Biochemist: Which surface does this 66-residue minibinder cover on its target, a virion structural protein?

Target: MNIEQFVVRARQADNNEPNKTTERKLALEFAAHVNFITTTDYSRTRATEHAEAALRIIVMLGIRLGLTDDDLEHGLYNPATSDGVLVQAGFSSVAAAFDSVVGHQEPLRCWLHAVATFKAVLGIRSIGFDKALTDFLIPA

Starting binder: MGEKLVQIGALASRYIDESFEKGEIPTLEDFKRKYPKEIQKIVGDDPELKENADELAELIIRPRLQ

Backbone model:
Amino acid sequence: MNIEQFVVRARQADNNEPNKTTERKLALEFAAHVNFITTTDYSRTRATEHAEAALRIIVMLGIRLGLTDDDLEHGLYNPATSDGVLVQAGFSSVAAAFDSVVGHQEPLRCWLHAVATFKAVLGIRSIGFDKALTDFLIPA
Amino acid sequence: MGEKLVQIGALASRYIDESFEKGEIPTLEDFKRKYPKEIQKIVGDDPELKENADELAELIIRPRLQ
Repeated sequence: MNIEQFVVRARQADNNEPNKTTERKLALEFAAHVNFITTTDYSRTRATEHAEAALRIIVMLGIRLGLTDDDLEHGLYNPATSDGVLVQAGFSSVAAAFDSVVGHQEPLRCWLHAVATFKAVLGIRSIGFDKALTDFLIPA
Repeated sequence: MGEKLVQIGALASRYIDESFEKGEIPTLEDFKRKYPKEIQKIVGDDPELKENADELAELIIRPRLQ
């Protein structure tokens, strides 16, 4: 299944990464990409490129937070929230991503919500989640 | 906290669009000069939020110069 392979590839990428990016920086970069998707009228191609980057970043954030492969797969399989307003879904996703970094209580729950609301952003922008997921698995 | 950073991002995007409309080059320092009240209302006196907001605005503004 592509999701399980995606998680394996993300773990491999993290293992090969010389420790350059903190959880805080990942959350900020995620926010910048989500901001692009929610506030610009750029072509669907450019919005899709930002979505691919954001998806890789949020999965890497989950890894840096210490989430297990089962947790990551659960979040990636989890359905989008039913938020029908683009800017509101973007707010929720960015807020949840930061809450996973700075909150003391439930980083998994915050991370799961960030992913579910991010999937809602993609749905509203008509960007295929599966398309963003497949590109991660094909590094070249 | 994240909701306030999204507000900063939206403000920075508006600043970029206005700058391009005027034919001006957007910069972080010019952004902070033109929207000091709006930024202050969002970040208040929280030094961590202020640092995160500056970094987020730079991440948004800098790529659009390319």

Structural biologist: A mostly helical face that mixes nonpolar, polar and charged side chains. The binder lays its first and fourth helices against it. All structures and binding effects here are computed, not measured. Each mutant is made from the best design so far, the parent, and compared with it.

Biochemist: Binder P63, in helix 4, makes no lasting target contact. Would P63L make the complex more or less stable?

Structural biologist: Far more stable, by prediction, so this becomes the parent. Leucine rests against target A32, H33 and H50, probably filling unused space while suiting a helix better than proline.

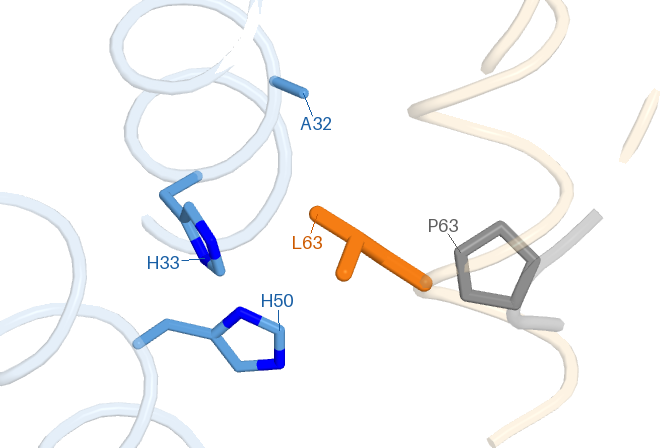
P63L, with the old side chain gray, the new one orange, and target A32, H33 and H50 blue. In every panel, a dashed line is a polar contact in that particular model; the description keeps to bonds found in a majority of the models.

Biochemist: Binder E55, in helix 4, forms salt bridges with target R24 and K25 and touches L28. Does binding rise after E55Q?

Structural biologist: No, predicted binding falls sharply. The mutant cannot be placed reliably, so its contacts are uncertain, but losing a negative charge beside two basic residues is a plausible cause.

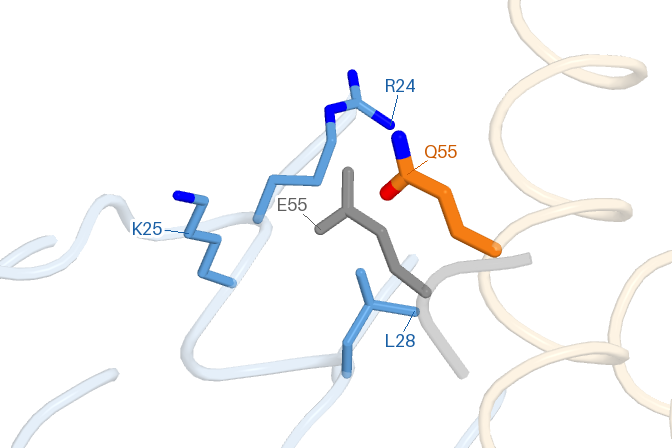
E55Q with target R24, K25 and L28.

Biochemist: Binder L63 lies against target A32, H33 and H50. Does the L63S mutant bind more tightly than the parent?

Structural biologist: No, modelled binding is much weaker. Serine only grazes target F36, R46 and H50, and seems too small and polar to replace leucine.

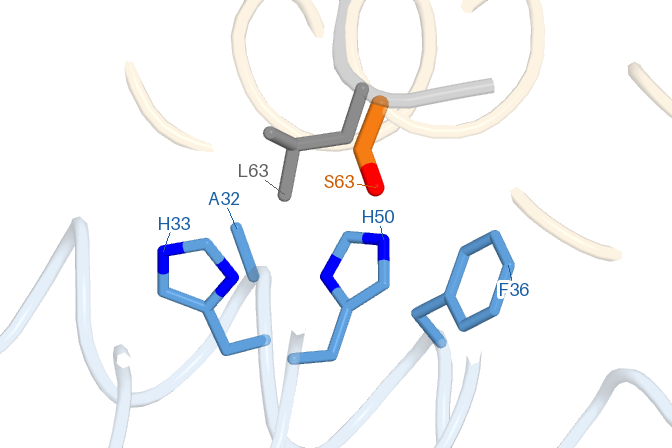
L63S with target A32, H33, F36 and H50.

Biochemist: Binder I60, in helix 4, meets target A32 and N35. What does I60T do to binding?

Structural biologist: Decline, and a large one is predicted. Threonine hardly reaches either residue, and binder G9 and S13 lose their hydrogen bonds to target N35. Isoleucine's bulk may support that polar network.

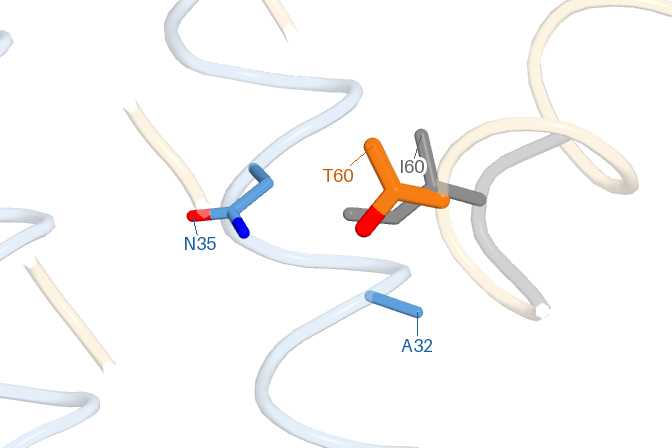
I60T with target A32 and N35.

Biochemist: Binder N52, in helix 4, hydrogen-bonds to target R24. Does N52L compromise binding?

Structural biologist: Yes, in the prediction it does. Leucine touches target R24 and L28, and binder V6 gains target A95. However, the hydrogen bond goes, as do binder E55's salt bridge to R24 and binder S13's bond to target T39. Packing apparently cannot repay those polar losses.

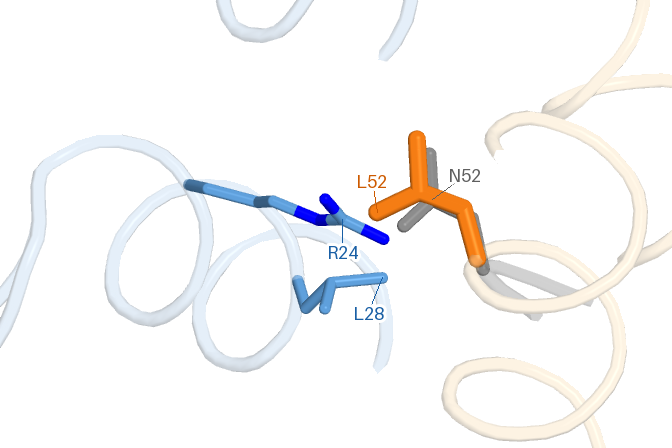
N52L with target R24 and L28.

Biochemist: In helix 1, binder E3 touches target F91, and binder V6 touches F91 and V94. Is E3M/V6A likely to be harmful?

Structural biologist: No, it is predicted to help, and both edits join the parent. Both positions keep their partners, while binder A10 now reaches F91. The helix may fit better around that ring, though neither edit can be credited alone.

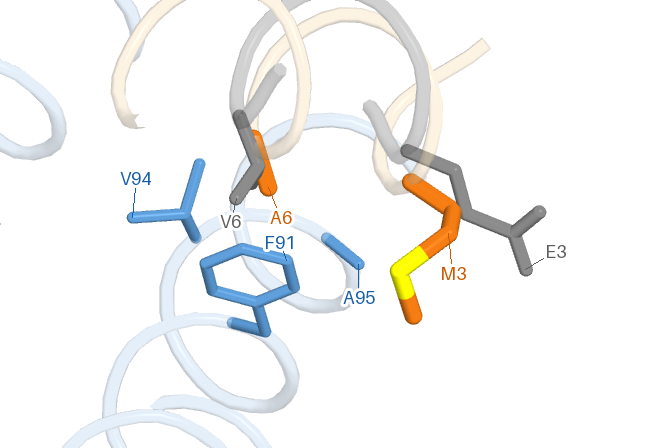
E3M/V6A with target F91, V94 and A95.

Biochemist: Binder A6 now sits against target F91 and V94. With A6E, would the complex be more or less stable?

Structural biologist: Less stable, as modelled. Glutamate keeps F91 but loses V94, and binder A10 loses F91. A charge probably suits this nonpolar patch poorly.

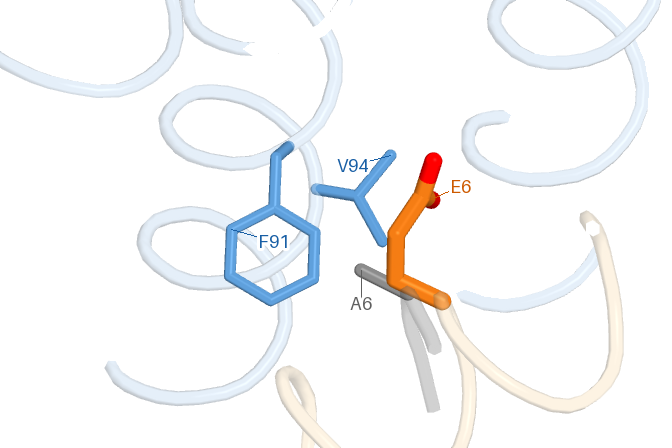
A6E with target F91 and V94.

Biochemist: Binder S13, in helix 1, hydrogen-bonds to target N35 and T39 and leans on T39. Does S13N raise binding?

Structural biologist: No, predicted binding stays about level, and the parent keeps serine. Asparagine makes both hydrogen bonds, which may be what matters, although packing on T39 goes and binder R64 loses target T40.

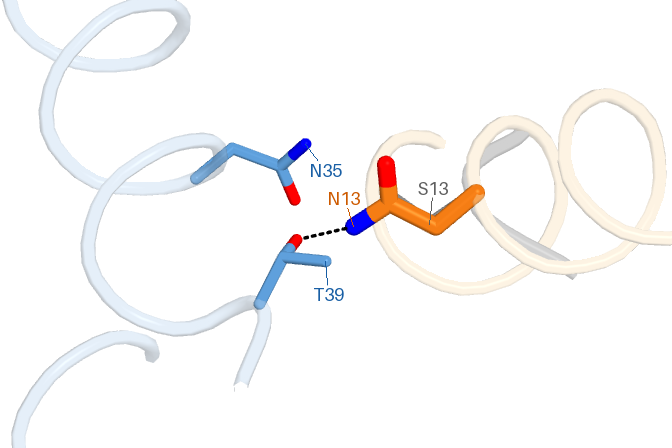
S13N with target N35 and T39.

Biochemist: Binder M3 touches target F91, and binder L63 covers target A32, H33 and H50. Does M3E/L63P bind more tightly than the parent?

Structural biologist: No, computed binding is far weaker. Glutamate only brushes target F91 and A95, and proline holds no stable contact. Binder A10 loses F91, though binder Q7 gains it and binder G2 bonds to target D99. The earlier single edits at 63 suggest that losing leucine explains much of this.

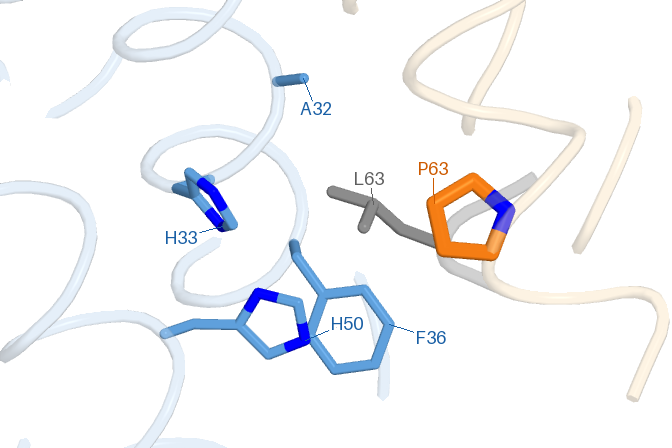
The L63P edit with target A32, H33, F36 and H50.

Biochemist: Binder A10, in helix 1, touches target F91. What is the verdict on A10L?

Structural biologist: Improvement, by prediction, making this the parent. Leucine spans target V87 and F91, binder Q7 gains F91, and the backbone of binder G2 hydrogen-bonds to target D99. The larger side chain likely buries more nonpolar surface.

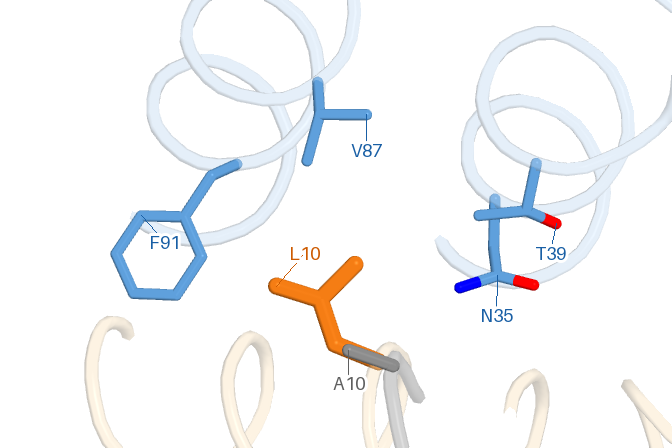
A10L with target N35, T39, V87 and F91.

Biochemist: Binder A6 contacts target F91 and V94, and binder N52 bonds to target R24. Does A6V/N52E compromise binding?

Structural biologist: Yes, expected binding drops. Valine keeps both partners and glutamate forms a salt bridge with R24, but binder M3 and Q7 lose F91, and binder G2 loses target D99. Valine may displace the start of helix 1, but the two edits' effects cannot be separated.

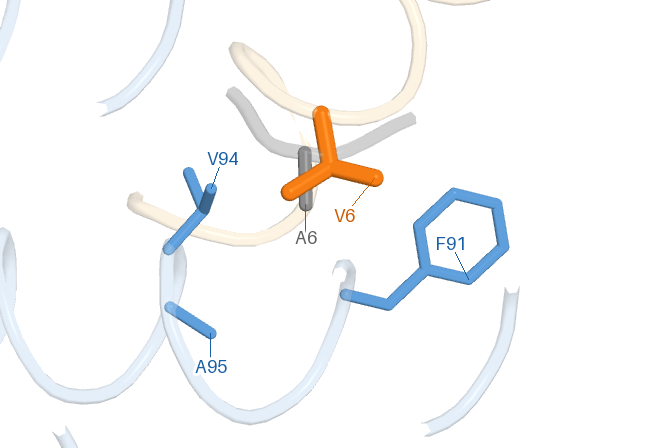
The A6V edit with target F91, V94 and A95.

Biochemist: Binder L56, in helix 4, nestles against target A31 and A32. Is L56M likely to hurt?

Structural biologist: Yes, it is predicted to hurt. Methionine keeps A31 but trades A32 for target F98, and binder E51 loses a salt bridge to target R24. Leucine's branched shape may fit the two alanines better.

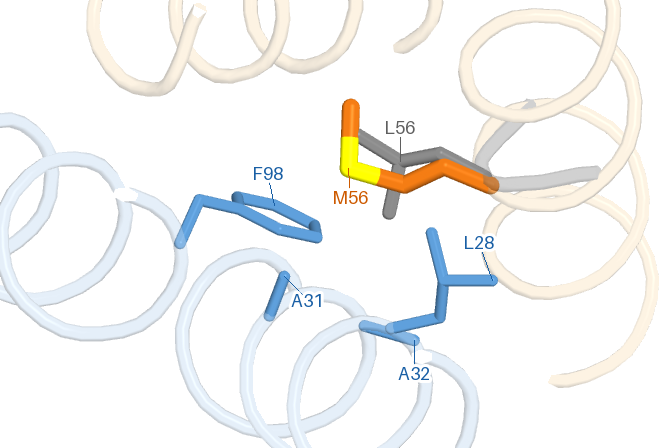
L56M with target L28, A31, A32 and F98.

Biochemist: Binder I60 rests on target A32 and N35. Would I60Y leave the complex more or less stable?

Structural biologist: Much less stable, in the model. Tyrosine keeps both contacts, touches target A31 and hydrogen-bonds to its backbone. Yet binder G9 loses its bond to N35, and binder L59 loses target E29, suggesting that the ring crowds the interface.

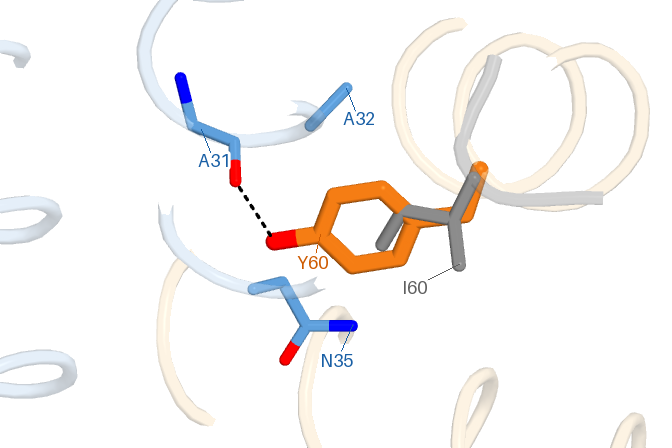
I60Y with target A31, A32 and N35.

Biochemist: Binder S13 still bonds to target N35 and T39. Does binding rise with S13Y?

Structural biologist: No, it is predicted to fall steeply. Tyrosine lies against both but hydrogen-bonds to the backbone of target F36 instead. Binder G9, E51 and L56 lose their links to target N35, R24 and A32, respectively. This site probably lacks room for a ring.

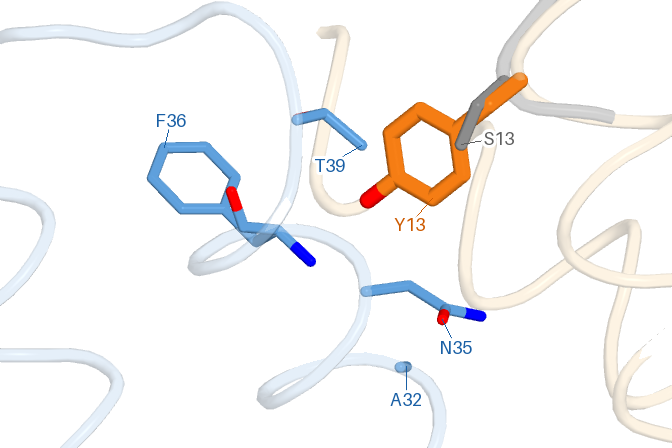
S13Y with target A32, N35, F36 and T39.

Biochemist: Binder L56 covers target A31 and A32. Does the L56V mutant bind more tightly?

Structural biologist: No, predicted binding is much weaker. Valine touches target L28 instead, and is presumably too short to reach the alanines.

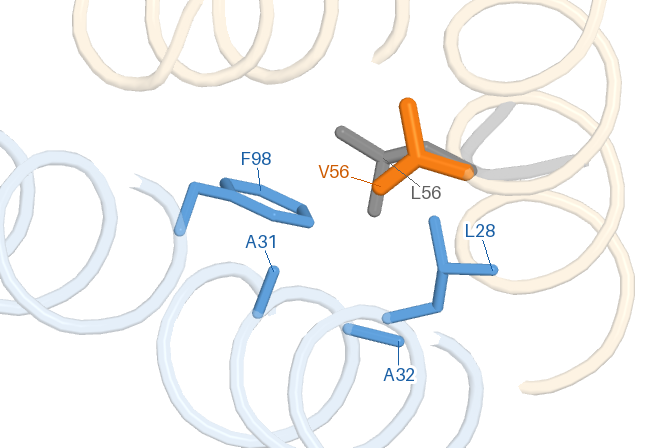
L56V with target L28, A31, A32 and F98.

Biochemist: Binder M1, in a loop at the chain's start, only skims target D99 and V102. How would you sum up M1W?

Structural biologist: Decline, computed to be large. Tryptophan settles against V102, while binder E51 loses its salt bridge to target R24. These contacts don't readily explain so big a drop.

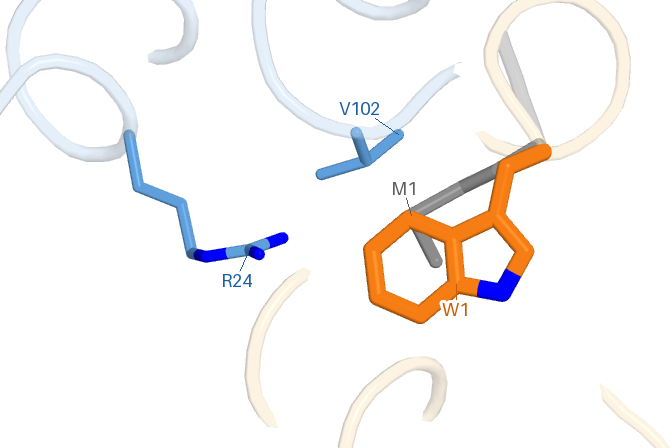
M1W with target R24 and V102.

Biochemist: Given that same light contact with target D99 and V102, does M1F compromise binding?

Structural biologist: Yes, severely, the prediction says. Phenylalanine also meets V102, binder E51 again loses its bridge, and binder L56 loses target A32. Either aromatic ring might shift the binder's seating, but that is tentative.

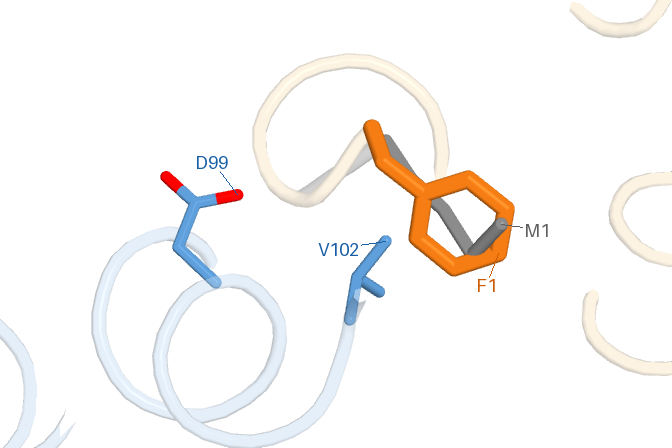
M1F with target D99 and V102.

Biochemist: Binder L5, in helix 1, touches target F98, and binder L59, in helix 4, touches target L28 and E29. Is L5F/L59V likely to be harmful?

Structural biologist: Yes, it is predicted to be very harmful. Phenylalanine contacts target L28, A31, V94 and F98, while valine moves onto target A32, which binder L56 loses. The ring may crowd the centre, or valine may fall short; neither is tested alone.

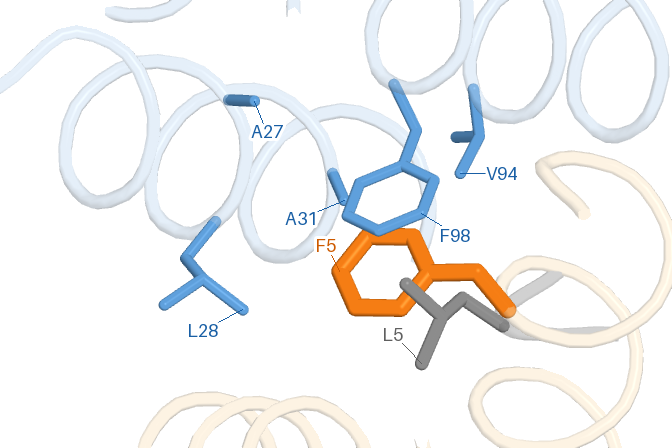
The L5F edit with target A27, L28, A31, V94 and F98.

Biochemist: Which design comes out best overall?

Structural biologist: The one carrying E3M/V6A/A10L/P63L. It is predicted to bind far better than the start, and its interface is modelled with confidence.

Final binder: MGMKLAQIGLLASRYIDESFEKGEIPTLEDFKRKYPKEIQKIVGDDPELKENADELAELIIRLRLQ

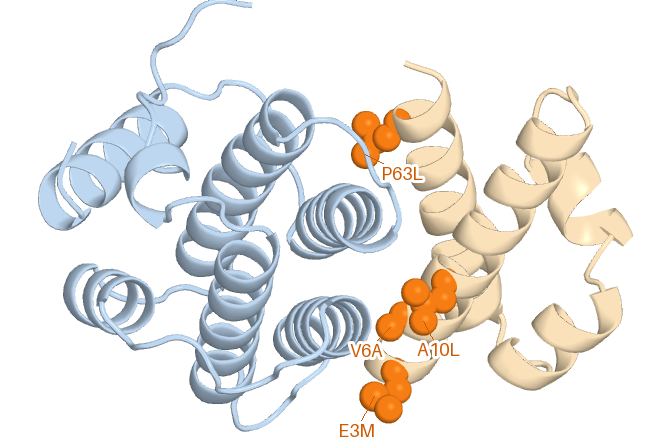
The final complex, with the target pale blue, the binder pale orange, and side chains that differ from the start as orange spheres.

Biochemist: So what does this target want from a binder?

Structural biologist: On binder helix 4, the predictions favor well-fitted aliphatic side chains: leucine at 56, isoleucine at 60 and leucine at 63, surrounding target A32, with binder L59 alongside. On helix 1, they favor leucine at 10 and the pairing of methionine at 3 with alanine at 6, all around target F91, while binder L5 covers target F98.

They also favor polar partners for polar sites: glutamate at 55 and asparagine at 52 facing target R24, and serine or asparagine at 13 for target N35 and T39, next to binder G9's backbone bond to N35.

They argue against neutralizing 55, a negative charge at 6, proline or serine at 63, smaller residues at 56 or 60, methionine at 56, and aromatic rings at 1, 13 or 60. Added contacts tend to help only when the existing packing and polar bonds survive.